# Mutating a minibinder against a Bacteroidales acyl-CoA thioesterase

The target is an acyl-CoA thioesterase from a Bacteroidales bacterium.

Target sequence: MDTSNYVFKHHYPVQVRMTDLDPVGHVNNGIQLSYYDLGRLNYLETLQNKKIDWNEIDMVIVHIACDFVDSIYFYDKIVVETKVLEIGNKSVKMLQRIVNSETNEIKSTCYSVMAGYDKDNNSSKQILEAFKQQVCLFEEGD

Starting binder sequence: GKKVRYNFAAQYDKETNIVTVWLFRKVEGEPYAKSVAKLEYDYDEEWEEMVEDLSEELGESKEEIEEKIREKIQ

Folding the sequences together gives this model.
Amino acid sequence: MDTSNYVFKHHYPVQVRMTDLDPVGHVNNGIQLSYYDLGRLNYLETLQNKKIDWNEIDMVIVHIACDFVDSIYFYDKIVVETKVLEIGNKSVKMLQRIVNSETNEIKSTCYSVMAGYDKDNNSSKQILEAFKQQVCLFEEGD
Amino acid sequence: GKKVRYNFAAQYDKETNIVTVWLFRKVEGEPYAKSVAKLEYDYDEEWEEMVEDLSEELGESKEEIEEKIREKIQ
């Protein structure tokens, strides 16, 4: 996905570890999904200024699509950038990318959808109005 | 000094009759607004206290604040 027309306000630095590399010295594609998980978690905690309460989870990931554009190497200084694209009645669409913070090169992109989830009834639910309001306040500029 | 603006998010839970308010602060030059407080009010018994608190925090009239709250909790 082309991410060049979006402004990302949230950045989360990630340390590449030796164990993240495949035998030819590139970060494994599957490991990049874990980097995206960290960025998404930090975005949500930043948005609400509190740690995630694992007993009160109300959204689950139902779709992820990634494009791996360029290889990531051990010494690359990378950040995960995260934003919300759209909030529907029961869904949140997110866009993320991994960028080399020294070269500004985009290494991969990630589109994901979270669905509102009622764990007590194991069913979908509406995204809270407060969450929509919080995202709007967070994503707005000066 | 840098300019600071406040705004808020609100949610009403009909089952508990509680309005929850998240106060957000935007500091000029920072990339995003931050939640700085979470407050809870009983819809029936603490409505006026909520309006007064937010009126003081945002520097807006009680009438303006009440209208904003009702729009946010619809």

All structures and effects on binding described here are computational predictions, and none has been measured.

## 1. Q11Y

Q11Y swaps a polar amide for an aromatic ring on the binder's first strand. The starting design has no reliable placement on the target, so Q11 has no contacts to report. So here's the deal with the Q11Y variant: it is predicted to bind worse. It doesn't settle into a clear binding mode either, and the starting design remains the parent sequence.

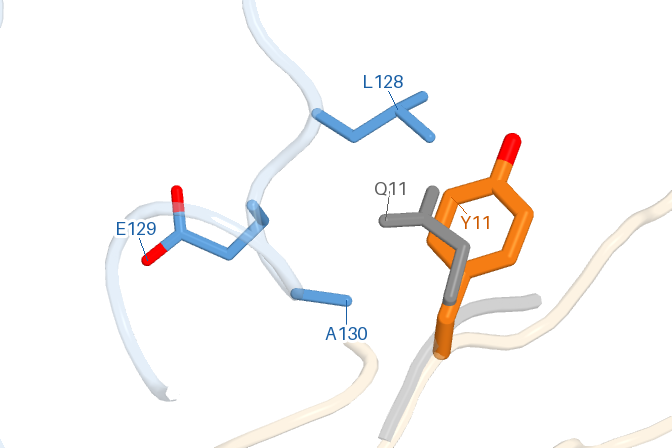
Q11Y is shown with target L128, E129 and A130, the old side chain in gray, the new one in orange and the target's residues in blue. The close-ups each come from a single predicted structure, whose polar contacts are dashed; the text counts only contacts that most of the models share.

## 2. E28K and G29K

These mutations put two lysines in a binder loop, replacing an acid and a flexible glycine that have no established contacts. After E28K and G29K, the predicted affinity is lower. The loop becomes much more positive, but the docking stays uncertain, so no interaction explains the drop. Neither is kept.

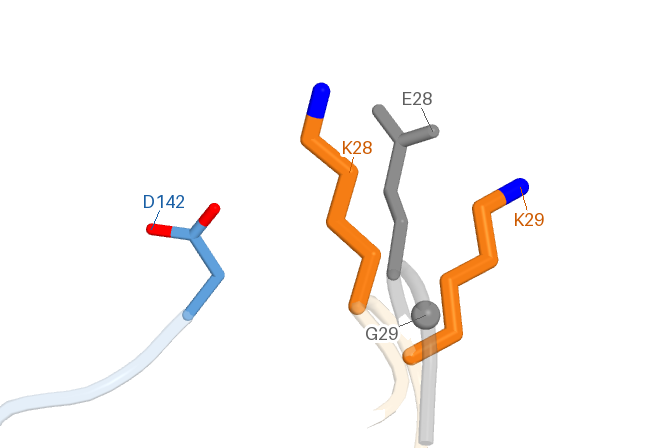
E28K and G29K are shown with target D142, the old binder overlaid on the new pose.

## 3. E28K

This variant reverses the charge at loop residue E28, which has no known partner, and leaves G29 alone. Put simply, E28K is expected to make the binder stick less tightly. The complex is still ill-defined. The lysine is unfavorable even with the glycine intact, and it is dropped.

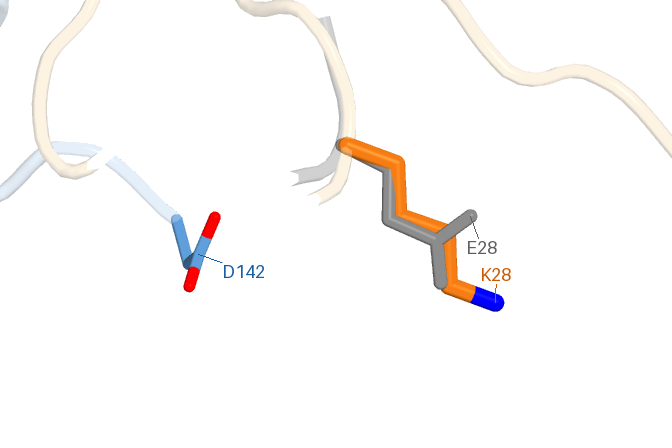
E28K is shown with target D142.

## 4. R5N and E30D

R5N removes a positive charge from the binder's first strand, while E30D shortens an acidic loop residue. Neither original has a dependable contact. With this pair, the model suggests, the binder may well bind less avidly. No convincing interface appears, and the two effects can't be separated, so the parent sequence stands.

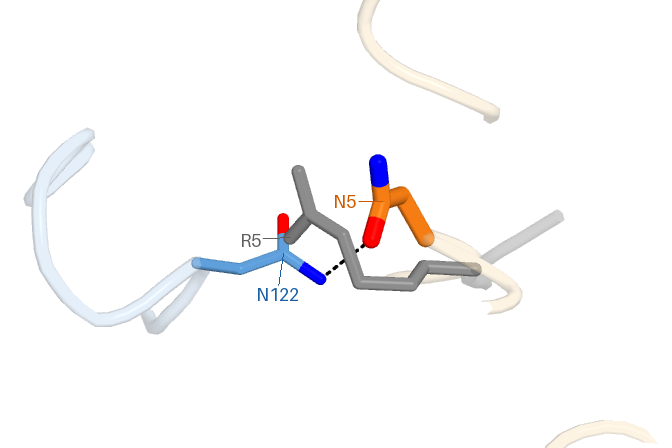
R5N is shown with target N122, the old binder overlaid on the new pose.

## 5. R5L

Here the same first-strand arginine, with no assignable target partner, becomes a hydrophobic leucine. The R5L mutation compromises predicted affinity and is discarded. Both variants lacking R5 fare worse, which could mean its charge or length is useful, but with the docking unresolved that is only a guess.

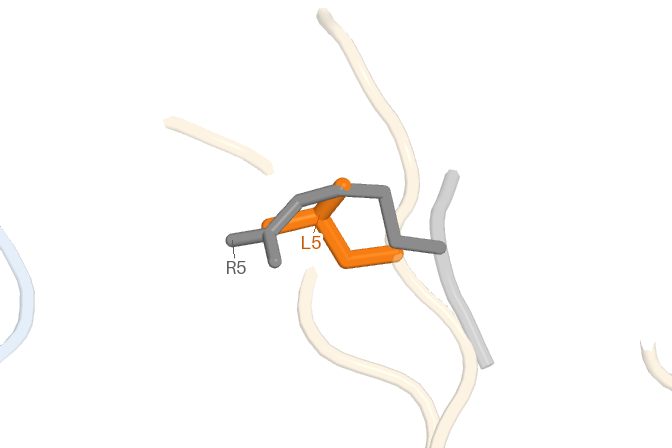
R5L is shown with the old binder overlaid on the new pose and no target residue near enough to draw.

## 6. S35I

S35I replaces a small hydroxyl side chain on the binder's third strand with a branched, greasy one. The serine's contacts are unknown at this stage. The deal with S35I is that modelled binding gets worse. Isoleucine generally suits strands, but here it yields no trustworthy placement on the target, and serine stays.

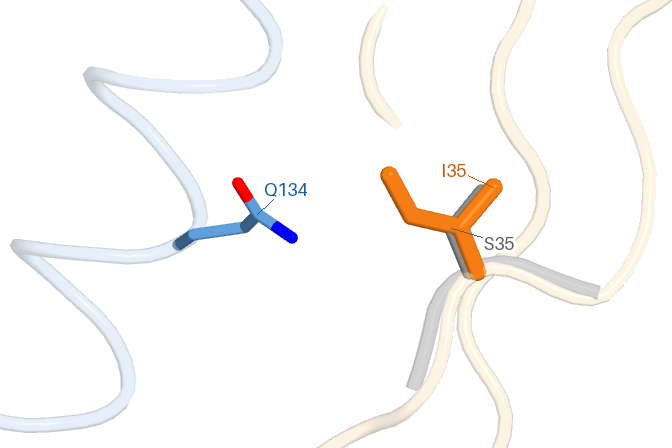
S35I is shown with target Q134, the old binder overlaid on the new pose.

## 7. K26D and G29Q

K26D flips a charge on the binder's second strand, and G29Q gives the following loop's glycine a polar side chain. Neither old residue has a defined contact. After both mutations, the computed affinity is lower. The binder still has no clear seat on the target, so the cause is open and both are set aside.

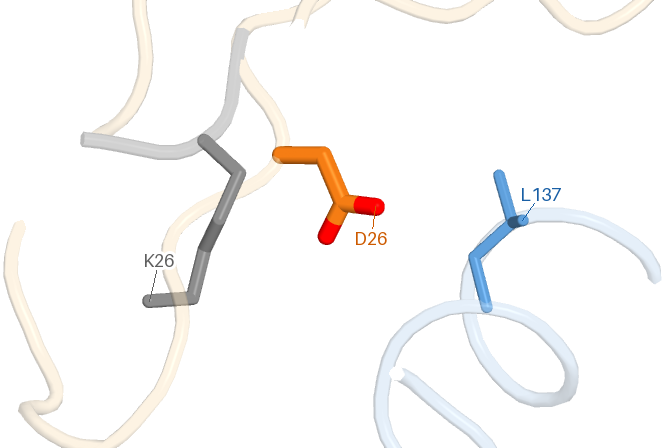
K26D is shown with target L137, the old binder overlaid on the new pose.

## 8. K26D

Now second-strand K26, still without an identifiable partner, becomes aspartate on its own. In short, K26D is predicted to loosen the binder's hold. There is again no credible interface to inspect. Aspartate tends to be a poor strand former, which might contribute, and the lysine is retained.

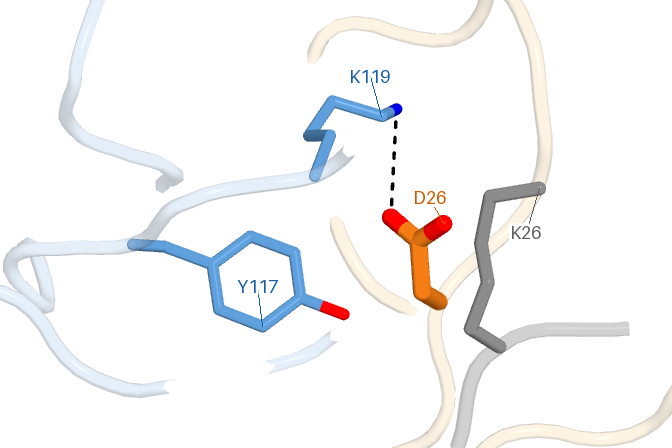
K26D is shown with target Y117 and K119, the old binder overlaid on the new pose.

## 9. F24Y

F24Y adds a hydroxyl to an aromatic ring on the binder's second strand. The phenylalanine has no contacts that can be trusted. With F24Y, the binder is expected to bind far more avidly, and a well-defined complex appears.

Y24 hydrogen bonds to the backbone of target L47 and rests against target Q134 and L137, so it links two helical stretches. The likely explanation is that the ring supplies packing while the hydroxyl, which phenylalanine lacks, fixes its position through a directional bond. This variant becomes the parent sequence.

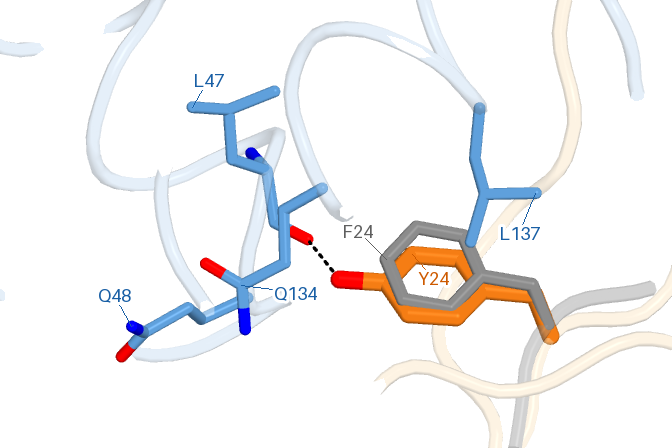
F24Y is shown with target L47, Q48, Q134 and L137.

## 10. A10Q

A10, on the binder's first strand, uses its backbone to hydrogen bond with target Q133. A10Q gives it a longer, polar side chain. The mutation reduces predicted affinity.

Q10 preserves that bond, but the backbone hydrogen bond from binder K72 to Q133 disappears. Perhaps the long side chain nudges the strand relative to the binder's second helix, making it harder for both to reach Q133. The mutation is not carried forward.

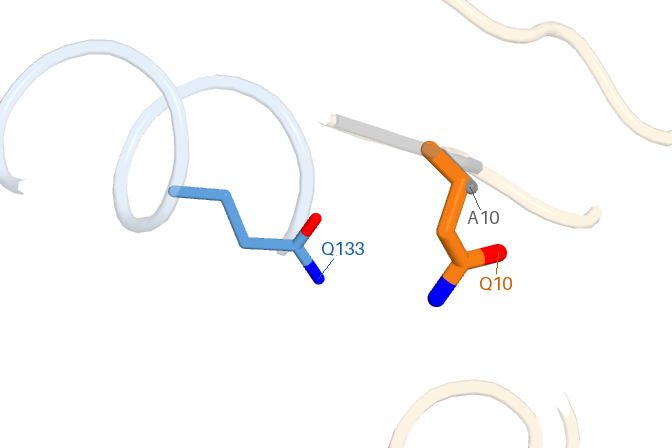
A10Q is shown with target Q133.

## 11. A9P

Next door on the same strand, A9 lies against target Q133, and this variant makes it a proline. Here's the deal with A9P: it is predicted to bind far worse.

The binder no longer docks with any certainty. Proline has no backbone NH and restricts the chain's geometry, so it plausibly distorts the strand right beside A10's bond to Q133. Its ring may also fit poorly where a methyl group sat. Alanine stays.

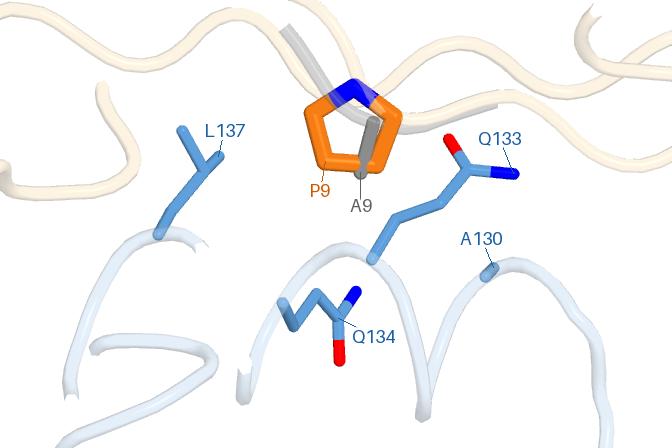
A9P is shown with target A130, Q133, Q134 and L137.

## 12. K72M

K72, in the binder's second helix, leans on target Q133 and makes a backbone hydrogen bond to it. K72M keeps a long side chain but removes the charge. After K72M, the modelled affinity is far lower, and the defined binding mode is gone.

Methionine has the same backbone atoms, so the bond alone doesn't explain this. Lysine's charged tip may help keep this end of the helix correctly oriented. The parent sequence keeps K72.

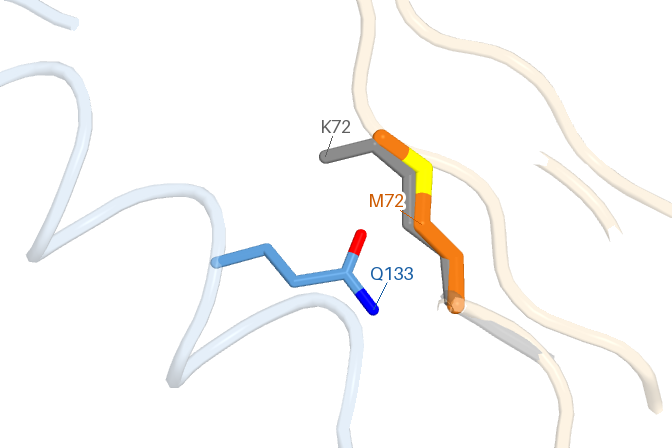
K72M is shown with target Q133, the variant overlaid on the earlier design's pose.

## 13. A10V

This variant puts valine at first-strand A10, whose backbone bonds to target Q133. Put simply, A10V should make the binder stick more tightly, according to the prediction.

V10 keeps the backbone bond, while neighboring A9 loses its packing against Q133, so the contacts don't account for the gain. Compact, beta-branched valine favors strand geometry more than alanine or glutamine does, and it may steady the backbone that Q133 recognizes. A10V joins F24Y in the parent sequence.

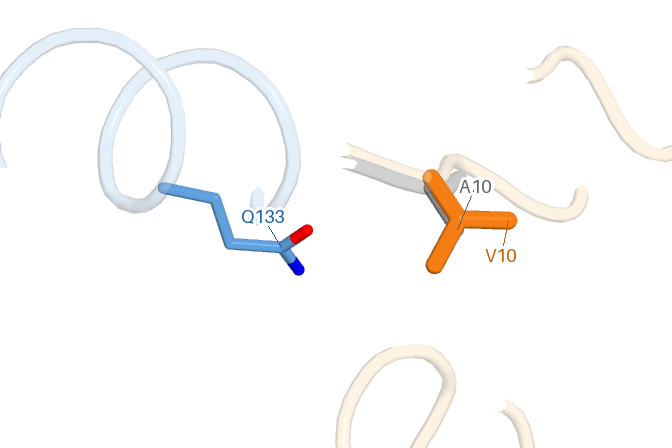
A10V is shown with target Q133.

## 14. K38R and E48D

Binder K38, on the third strand, sits close to the equally positive target K50. Binder E48, in the first helix, has no lasting target contact. With K38R and E48D, the binder is predicted to bind far less avidly.

R38 still faces a like charge, and D48 remains out of contact. Binder Y24 also loses a hydrogen bond to target Q134 that it makes in the current parent sequence. This variant alone can't say which mutation is responsible, and both are rejected.

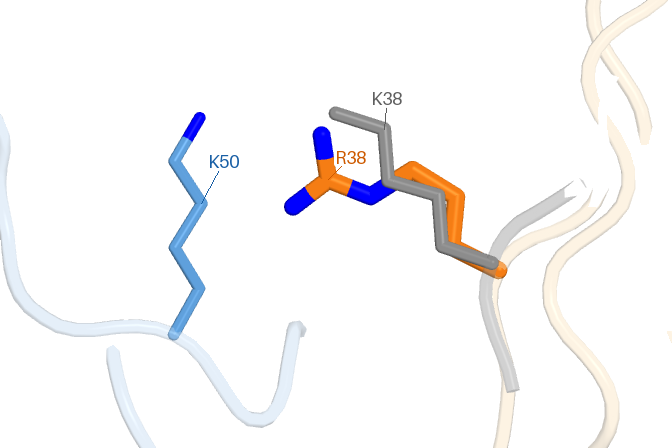
K38R is shown with target K50.

## 15. N7F

N7, on the binder's first strand, touches the hydrophobic target residue L137. N7F offers that leucine an aromatic neighbor. The mutation severely compromises computed affinity.

F7 also packs against L137, so the contacts give no clear reason. The ring may be too bulky for a spot beside a leucine that Y24 already uses, or the asparagine's polarity may matter. N7 is retained.

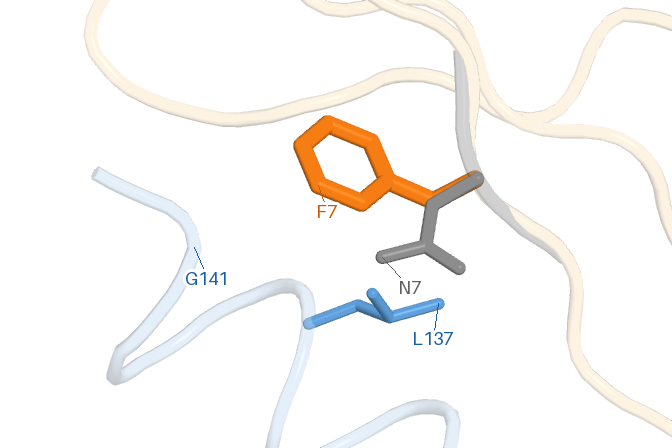
N7F is shown with target L137 and G141.

## 16. K38R

This time third-strand K38, near target K50, becomes arginine with binder E48 untouched. The deal with K38R alone is that predicted binding is far worse.

R38 now presses against K50, and the bond between Y24 and target Q134 is lost again. K38R is therefore enough to cause a large drop without E48D. A bulkier positive group next to a lysine probably shifts the binder and disturbs the tyrosine's anchoring. K38 stays.

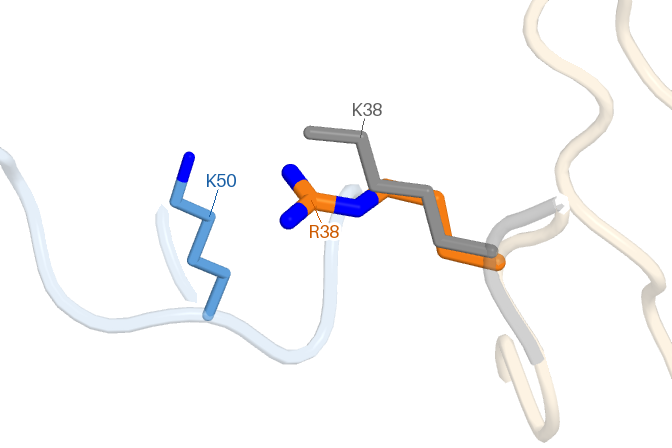
K38R is shown with target K50.

## 17. A9Q

In the current parent sequence, first-strand A9 only grazes target A130, Q133, Q134 and L137. A9Q extends it into a long polar side chain. After A9Q, the expected affinity is far lower, and the binder loses its clear placement.

Glutamine spares the backbone NH, yet fares badly just as proline does. That suggests a shortage of room: light contact with several residues can mean a methyl group is all that fits. The mutation is dropped.

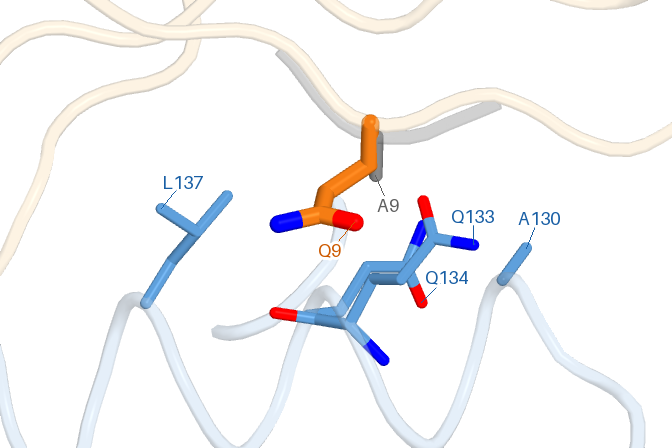
A9Q is shown with target A130, Q133, Q134 and L137, the variant overlaid on the earlier design's pose.

## 18. A33P and E57K

A33P puts proline in a binder loop, and E57K reverses a charge in the binder's first helix. Neither old residue touches the target consistently. Put simply, the pair is predicted to make the binder stick more tightly.

P33 now nestles against target L137, while K57 stays off the interface. Proline could be adding nonpolar contact and stiffening the loop, but neither mutation is tested alone, so the gain belongs to the pair. Both are kept.

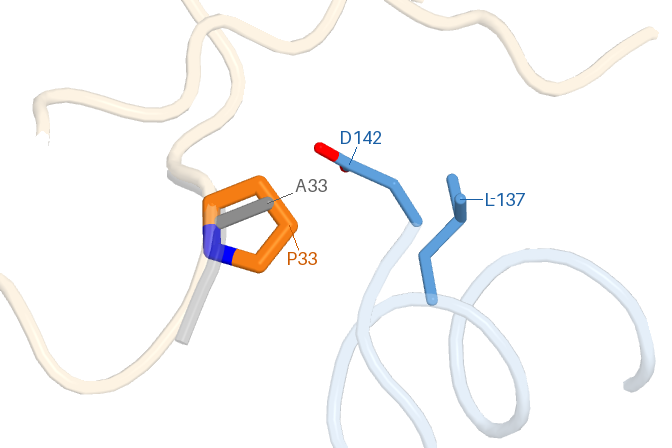
A33P is shown with target L137 and D142.

## What this target wants from a binder

The best design overall carries A10V, F24Y, A33P and E57K. It is predicted to bind far better than the start, with a confidently modelled interface.

Final binder sequence: GKKVRYNFAVQYDKETNIVTVWLYRKVEGEPYPKSVAKLEYDYDEEWEEMVEDLSEKLGESKEEIEEKIREKIQ

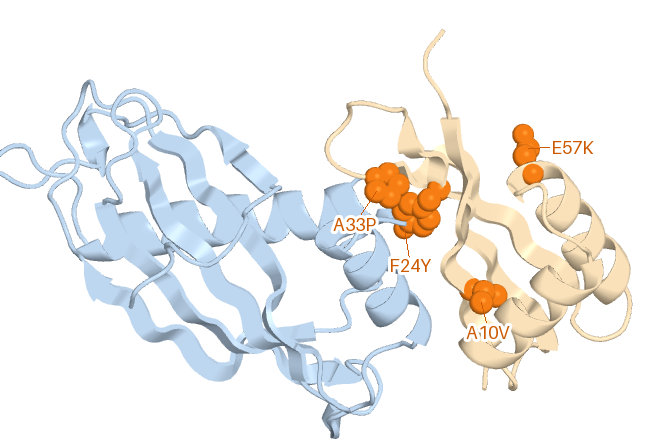
The whole final complex is shown with the target in pale blue, the binder in pale orange and the side chains that differ from the start as orange spheres.

The predictions favor, above all, tyrosine at binder position 24, where it hydrogen bonds to the target's L47 backbone and Q134 and packs against Q134 and L137. They also favor holding target Q133 through the backbones of binder positions 10 and 72, with strand-friendly valine at 10 and lysine at 72. Around target L137, modest side chains do best: alanine at 9, asparagine at 7 and proline at 33, the last supported only together with K57.

The rest of the modelled interface mixes aromatic packing with backbone hydrogen bonds. Binder W22 rests on target Q48 and A130, and binder Y32 on target T46 and F138, though neither is varied here. Binder Q11 packs against target L128 and A130 and bonds to the backbones of E129 and A130, while binder S35 touches target Q48 and makes a backbone bond to N49. Replacing Q11 or S35 is unfavorable, but is only tried before a clear pose exists.

The predictions argue against proline or glutamine at binder position 9, glutamine at 10, a bulky aromatic at 7, methionine at 72, and arginine at 38, where the binder already faces the positive charge of target K50.